Designing a nanobody against a CZB domain

How does a binder hold a surface that mixes grease with charge? This site, on a CZB domain-containing protein from a Polyangiaceae bacterium, sets a hydrophobic methionine in a loop beside helices bearing lysines and serines. Nothing here has been made or tested: all structures and binding effects are predictions.

The target sequence is: MKVDDAIAAHSKWKQRLKAYVDGSSKEKLSCDVVGKDDQCDLGRWLHSNDAKKLGAKAAELIPAHAEFHRCAADIVRCADHGKKAEAESKLAMGKDFSVVSAKVVTMLSALRAIMP

The starting nanobody is: QVQLVESGGGLVQAGGSLTLSCVASGRGFIIDAMGWFRQAPGKEREFVAAITWSSGSTNYADSVKGRFTISRDDAKNTVYLQMNSLKPEETAVYYCAAEVLDYGPSGNYYNFYWGQGTQVTVSS

Predicted complex (target, then binder):
Amino acid sequence: MKVDDAIAAHSKWKQRLKAYVDGSSKEKLSCDVVGKDDQCDLGRWLHSNDAKKLGAKAAELIPAHAEFHRCAADIVRCADHGKKAEAESKLAMGKDFSVVSAKVVTMLSALRAIMP
Amino acid sequence: QVQLVESGGGLVQAGGSLTLSCVASGRGFIIDAMGWFRQAPGKEREFVAAITWSSGSTNYADSVKGRFTISRDDAKNTVYLQMNSLKPEETAVYYCAAEVLDYGPSGNYYNFYWGQGTQVTVSS
Repeated sequence: MKVDDAIAAHSKWKQRLKAYVDGSSKEKLSCDVVGKDDQCDLGRWLHSNDAKKLGAKAAELIPAHAEFHRCAADIVRCADHGKKAEAESKLAMGKDFSVVSAKVVTMLSALRAIMP
Repeated sequence: QVQLVESGGGLVQAGGSLTLSCVASGRGFIIDAMGWFRQAPGKEREFVAAITWSSGSTNYADSVKGRFTISRDDAKNTVYLQMNSLKPEETAVYYCAAEVLDYGPSGNYYNFYWGQGTQVTVSS
């Protein structure tokens, strides 16, 4: 797993979610699938033996990454239930998705410093 | 890339006022939102206030509502935080934050940037 690829992939989620919420996206997102933290490259790697060998920095990222996916799923759920204004509010800076997205990127950057 | 530079921090008496500013500079970006976070010694960095650039919509942490006001100057890529009725527990390093849409060869994507921080000290 390349950390820069994980950062890039997770940094694109806000654009994907904004497009989904405003109806400009043709993507079919499922809140159940989006909420699963073990189906992206980072999530699979975090639960691997290679990640466990990196110790606390990798272990701390697991719950933050899971929360990232939970927040994204909640936004998808709001959009699918016609709550566009609520979904837009949840994407704003300082709300849970934005806060945890920034936390994941920061933790990935710190992890880069200790990876071979 | 984007650089954020804070100013306006300093020492103020409890009950006093202070205005922070933060300028975003660089190339190839559109500001989506700017805001402020703070970190007191031994605590996690916490959200204070943000403003969505296109709409001007504001968002505040509950602890600062009614006392702090965030505003922007679009022409200067600058965000301001007016802090009134300051309390000693608001002593912290205040970090400017920006969510920007960066242009890239593979398309546009959001990035989150931090400033270096400015110290605010509220004396009793």

Numbering is sequential along each chain, with no antibody scheme. In the starting model, binder residues A33, F37, F47, A50, A97, E99 and F112 surround target M93, and binder N59 hydrogen bonds to its backbone. The binder's D32 forms salt bridges with target K14 and K18, while its E99 pairs with K14 and hydrogen bonds to target S98. Each step alters the parent sequence, meaning the best design so far.

What does Y110I do in the binder's CDR3 loop? It is predicted to improve binding, and it enters the parent sequence. Isoleucine lies against target K14, Q15 and K18, just as tyrosine does, and binder L101 gains a contact with Q15. The carbon stems of these long polar side chains may suit a compact aliphatic partner better than a ring.

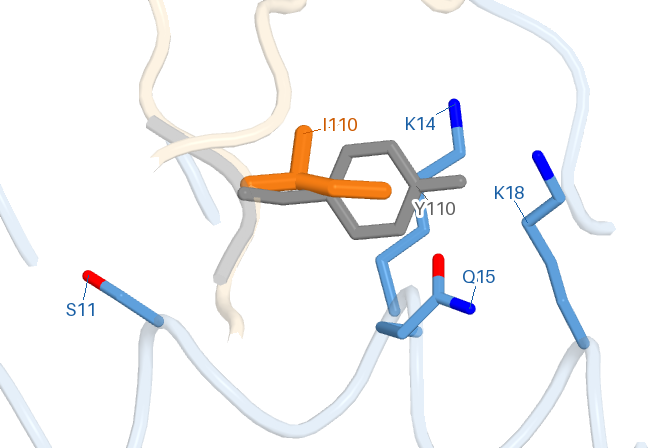
Y110I beside target S11, K14, Q15 and K18, with the old side chain gray, the new one orange and target residues blue. Throughout, dashed lines are the polar contacts of just the one model drawn; the text follows the consensus of the predictions, so the two can differ.

How does A33M fare in CDR1? It is expected to hurt badly and is dropped. The alanine touches target M93, but with methionine the nanobody cannot be placed reliably. The longer side chain probably takes up space that M93 needs.

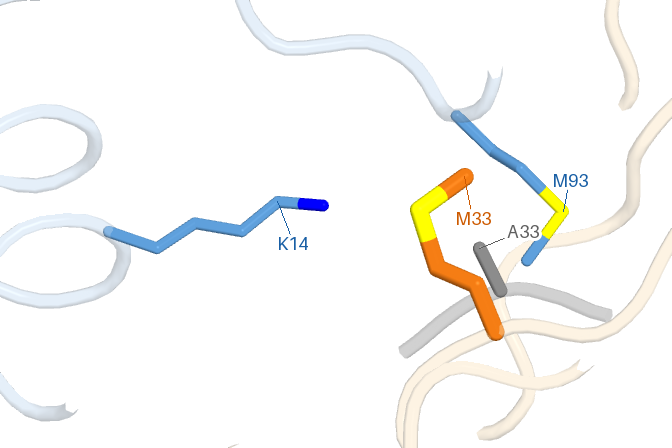
A33M with target K14 and M93.

What follows from N111F in CDR3? Predicted binding stays about the same, so the parent sequence stands. Asparagine only grazes target S11, whereas phenylalanine rests against it. Binder Y109 also reaches target A8, while binder L101 loses target Q15. The extra contact brings no evident net benefit.

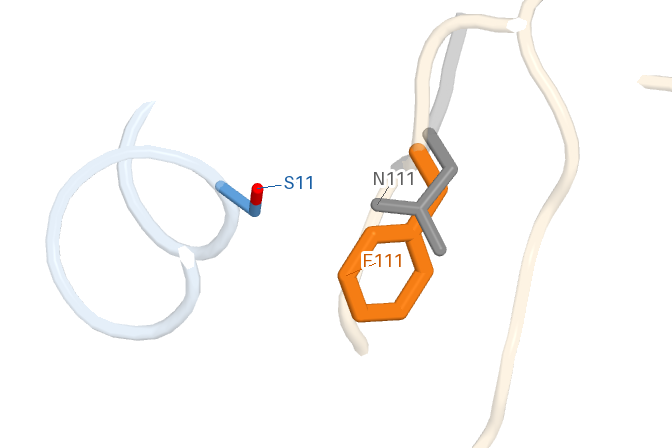
N111F with target S11.

What about N59I in CDR2? The modelled interaction gets weaker, and asparagine stays. Its amide hydrogen bonds to the backbone of target M93, something an isoleucine side chain cannot do. That is a plausible cause, though the variant's position on the target is too uncertain to inspect.

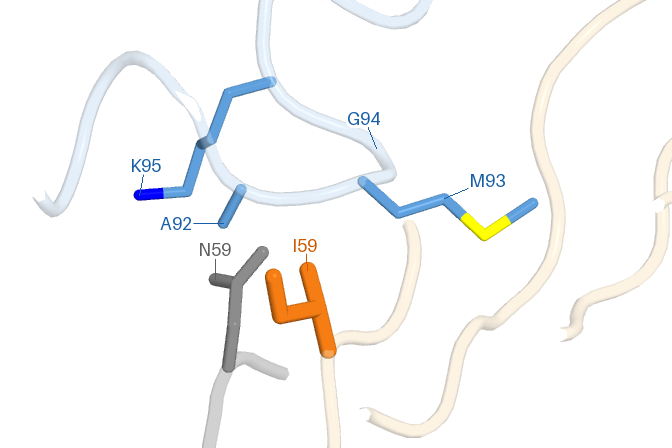
N59I with target A92, M93, G94 and K95.

What happens when E99D shortens an acid in CDR3? It is predicted to impair binding and is not kept. Aspartate retains the salt bridge to target K14 and the contact with M93, but loses the hydrogen bond to target S98. Binder L101 also leaves target Q15. Glutamate's extra carbon may let it reach the lysine and serine together.

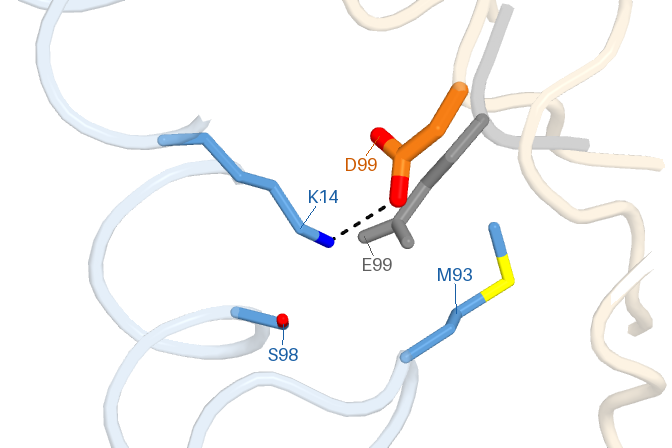
E99D with target K14, M93 and S98.

How do D32S, N59L and F112V work together? The variant is expected to be a far weaker binder and is discarded. In the parent sequence, these positions supply a salt bridge to target K18, a hydrogen bond to the M93 backbone and a contact with target A102, respectively. All could suffer, but no trustworthy structure emerges, and the blame cannot be divided.

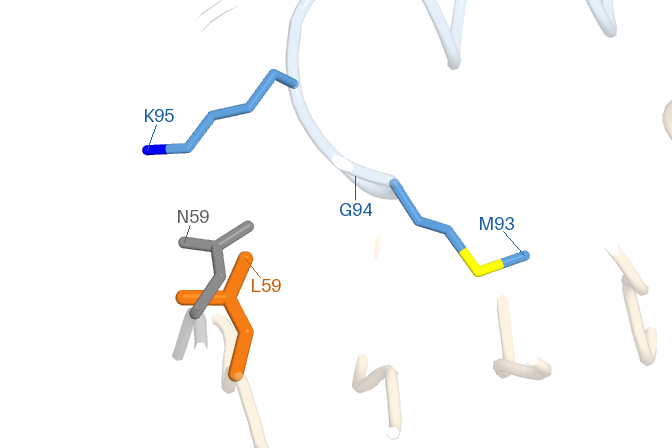
N59L with target M93, G94 and K95.

What comes of combining S106G, N111F and F112Y? The modelled interaction gets stronger, and all three are carried forward. Binder S106 only brushes target K12, whereas G106 hydrogen bonds to it through its backbone, perhaps helped by glycine's flexibility. Binder F111 settles against target S11, Y112 keeps the old ring's contact with target A102, and Y109 gains target A8. N111F alone makes little difference, which points to the other substitutions or to the combination.

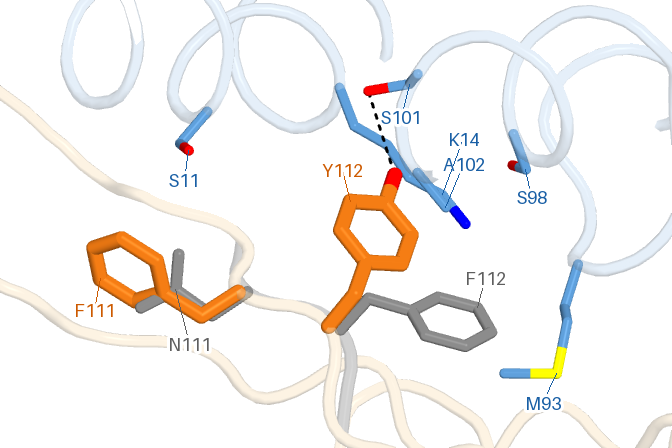
F112Y and N111F with target S11, K14, M93, S98, S101 and A102.

What is the effect of A33Y, E99W and I110S? Together they are predicted to weaken binding sharply, and none is kept. The model finds no dependable placement. Large rings at binder positions 33 and 99 may crowd target M93, and tryptophan cannot form the salt bridge to K14. Serine also offers target K14 and Q15 less surface than isoleucine. Any of these could contribute.

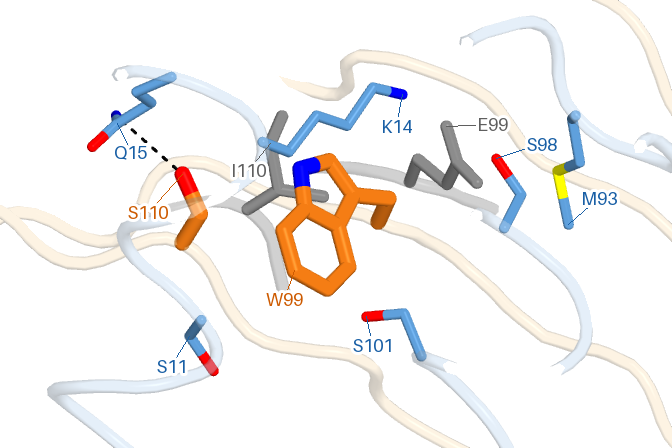
E99W and I110S with target S11, K14, Q15, M93, S98 and S101.

Does N108V make a difference? Expected binding is essentially unchanged, and the parent sequence keeps asparagine. Either side chain sits against target Q15, although with valine binder L101 loses its own Q15 contact. The amide at position 108 appears dispensable.

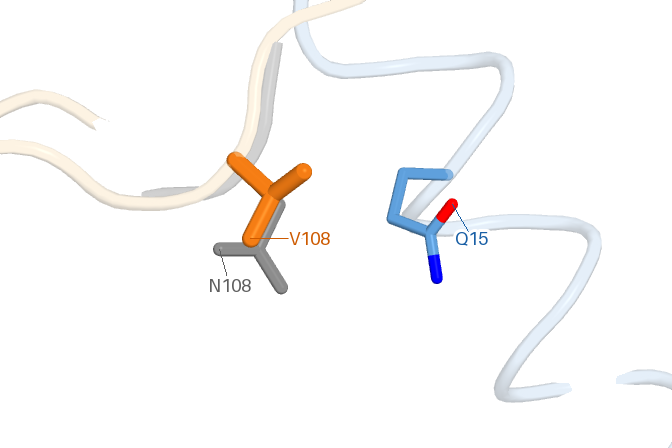
N108V with target Q15.

What happens when A33E adds an acid to CDR1? The modelled interaction gets much weaker, so alanine stays. Glutamate keeps the contact with target M93 and adds a salt bridge to K14, a contact with A92 and a hydrogen bond to the M93 backbone. These gains do not explain the result. Crowding, or the cost of stripping water from a charge beside the methionine, may outweigh them.

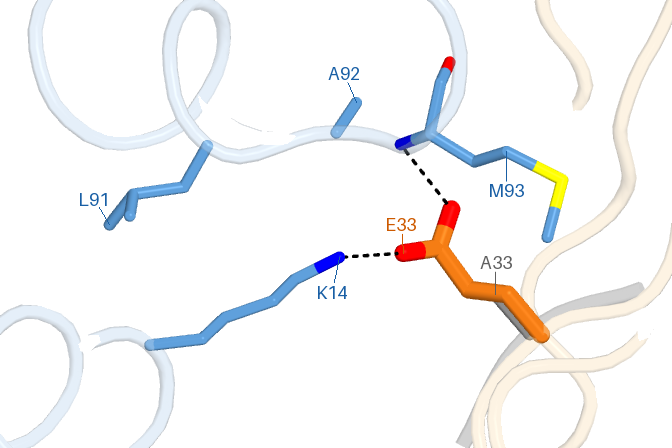
A33E with target K14, L91, A92 and M93.

How does the binder respond to P105R in CDR3? Predicted binding is about level, and the substitution is left behind. Neither residue touches the target consistently, but nearby contacts shift. The backbone of binder G107 gains a hydrogen bond to target Q15, while G106 loses its bond to target K12. Binder E99 and F111 lose their packing against target K14 and S11, respectively. The loop seems to tolerate some rearrangement.

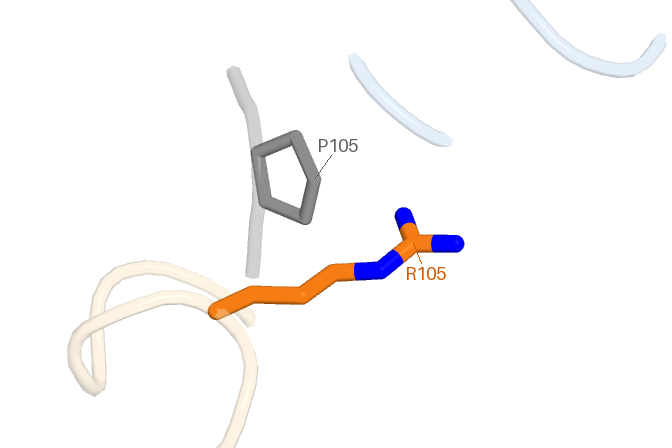
P105R, with the old binder laid onto the new pose.

What does removing a ring with Y109G do? It is predicted to strengthen binding and joins the parent sequence. Tyrosine lies across target A8, S11 and K12, while glycine merely skims S11 and Q15. However, binder F111 now reaches target I7, and binder Y112 reaches target V105. Binder E99 loses its packing against target K14 but keeps the salt bridge. A smaller, more flexible residue may let the nearby rings settle onto hydrophobic partners.

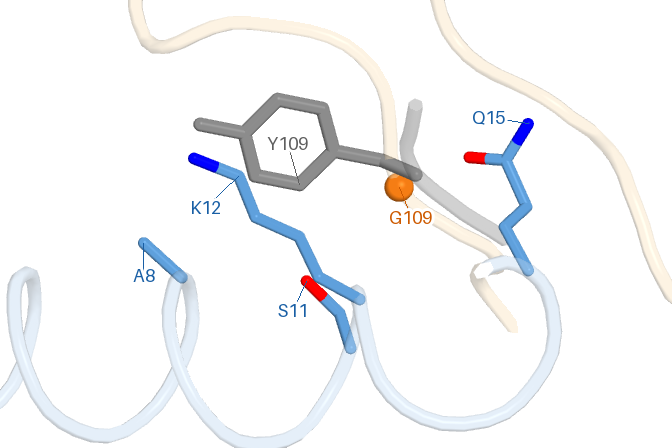
Y109G with target A8, S11, K12 and Q15.

What does removing an amide with N59G do? It is expected to hurt and is not adopted. The hydrogen bond to the target M93 backbone disappears, glycine makes no lasting contact, and binder F47 loses touch with M93. Taken with N59I, this suggests that the amide helps hold the target loop in place.

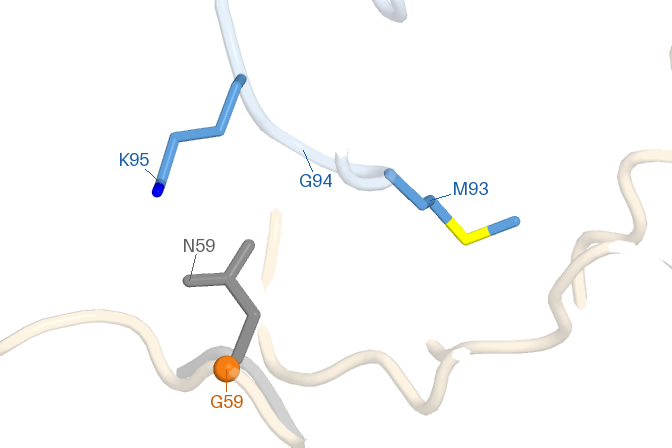
N59G with target M93, G94 and K95.

How does E99D fare in the current parent sequence? This time it is predicted to impair binding severely, and glutamate stays. Glutamate links target K14, M93 and S98, while the aspartate variant has no well-defined binding position. Shorter reach is again a likely factor, though the contacts do not explain the larger penalty.

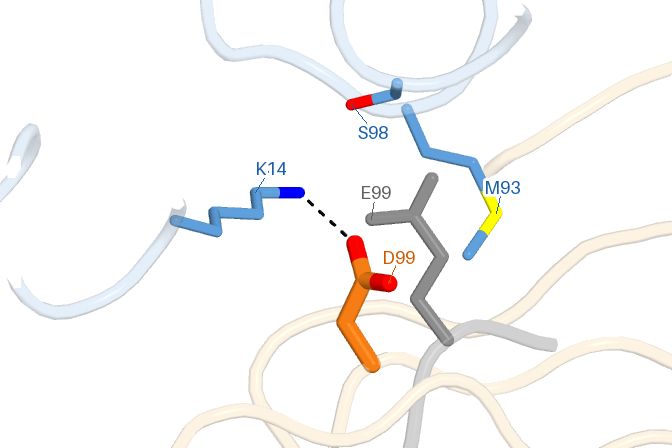
E99D with target K14, M93 and S98.

And A33E, now that the binder carries G109? It again gives a far weaker modelled interaction and is rejected. Where alanine simply touches target M93, glutamate once more adds the K14 salt bridge, the A92 contact and the backbone hydrogen bond. The repeat suggests a problem local to this pocket.

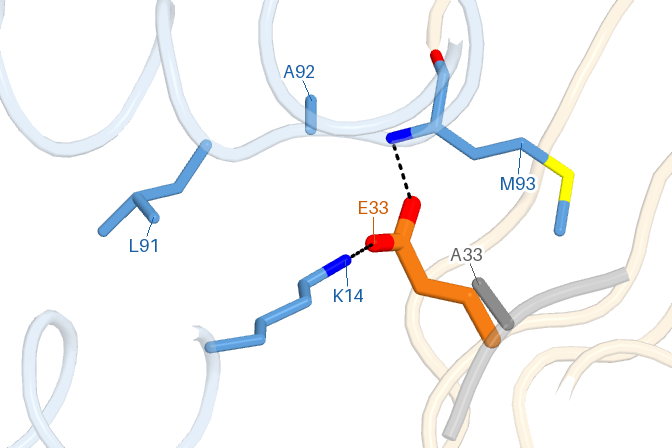
A33E with target K14, L91, A92 and M93.

What does G104L bring to CDR3? The variant is expected to be a weaker binder, so glycine remains. Leucine meets target A8 and K12, where glycine has no stable contact, and the backbone hydrogen bond to K12 passes from binder G106 to P105. Meanwhile, binder F111 and Y112 lose target I7 and V105. The new contacts may come at the expense of better ones.

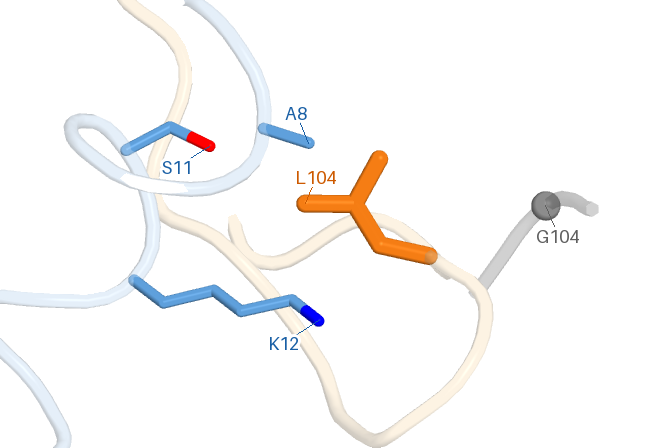
G104L with target A8, S11 and K12, the old binder laid onto the new pose.

What if G104L, P105R and N108V come together? They are predicted to weaken binding greatly and are set aside. Binder position 104 stays clear of the target, R105 only grazes target I7, and position 108 remains in faint contact with K12 and Q15. Binder G106 loses its bond to target K12, while Y112 loses a hydrogen bond to target S101 and its contact with V105. Jointly, the substitutions probably disturb the loop's shape.

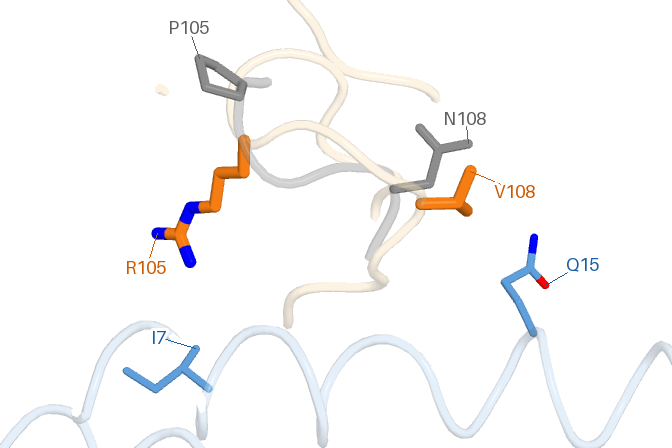
P105R and N108V with target I7 and Q15.

What does E99A do? It is expected to hurt a great deal and is not retained. Alanine can supply neither the salt bridge to target K14 nor the side-chain hydrogen bond to S98, and it offers M93 less surface. Those losses are inferred, since the predicted complex is unreliable.

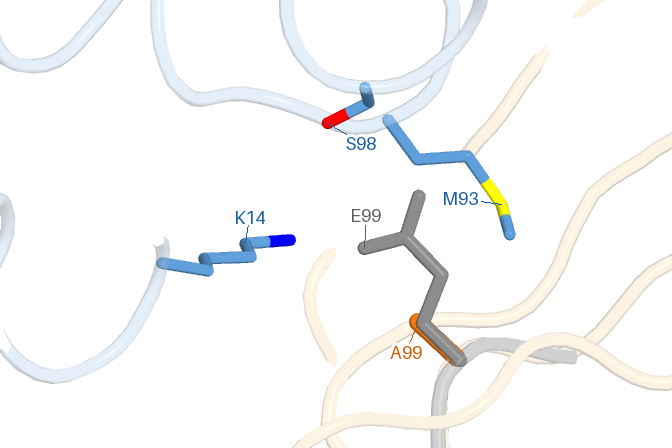
E99A with target K14, M93 and S98.

The best design overall carries S106G, Y109G, Y110I, N111F and F112Y. Its interface is modelled with confidence, and it is expected to be a far stronger binder than the starting nanobody.

Its sequence is: QVQLVESGGGLVQAGGSLTLSCVASGRGFIIDAMGWFRQAPGKEREFVAAITWSSGSTNYADSVKGRFTISRDDAKNTVYLQMNSLKPEETAVYYCAAEVLDYGPGGNGIFYYWGQGTQVTVSS

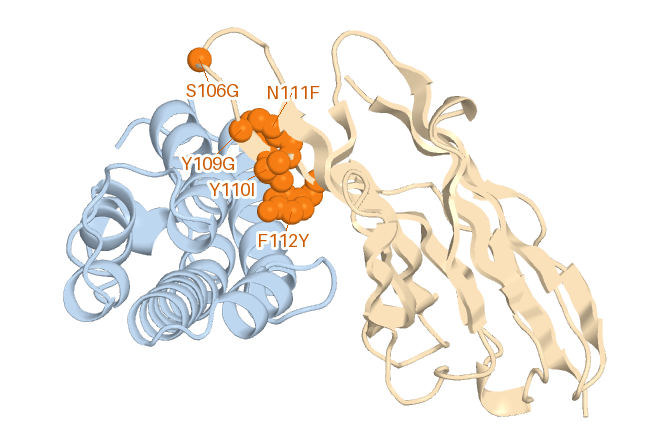
The final complex, with the target pale blue, the binder pale orange and side chains that differ from the start as orange spheres.

The predictions favor a binder that leaves room for target M93 in a largely hydrophobic pocket, built from framework F37 and F47 and the small A33, A50 and A97. Of these, only position 33 is varied, and alanine beats every larger replacement tried. Alongside, they favor precisely placed polar groups: binder N59 for the M93 backbone, and a full-length glutamate at 99 for target K14 and S98. Binder D32 pairs with target K14 and K18, though its contribution is never isolated.

Along the helices, the favored CDR3 has isoleucine at 110 against target K14 and Q15, with a backbone hydrogen bond to S11. It puts phenylalanine at 111 against target I7 and S11, and tyrosine at 112 against target S101, A102 and V105. Glycines at 104, 106 and 109 appear to let the loop fit. The predictions argue against adding bulk or charge at binder position 33, losing the amide at 59, shortening or removing the acid at 99, and making loop substitutions that draw F111 and Y112 away from their hydrophobic partners.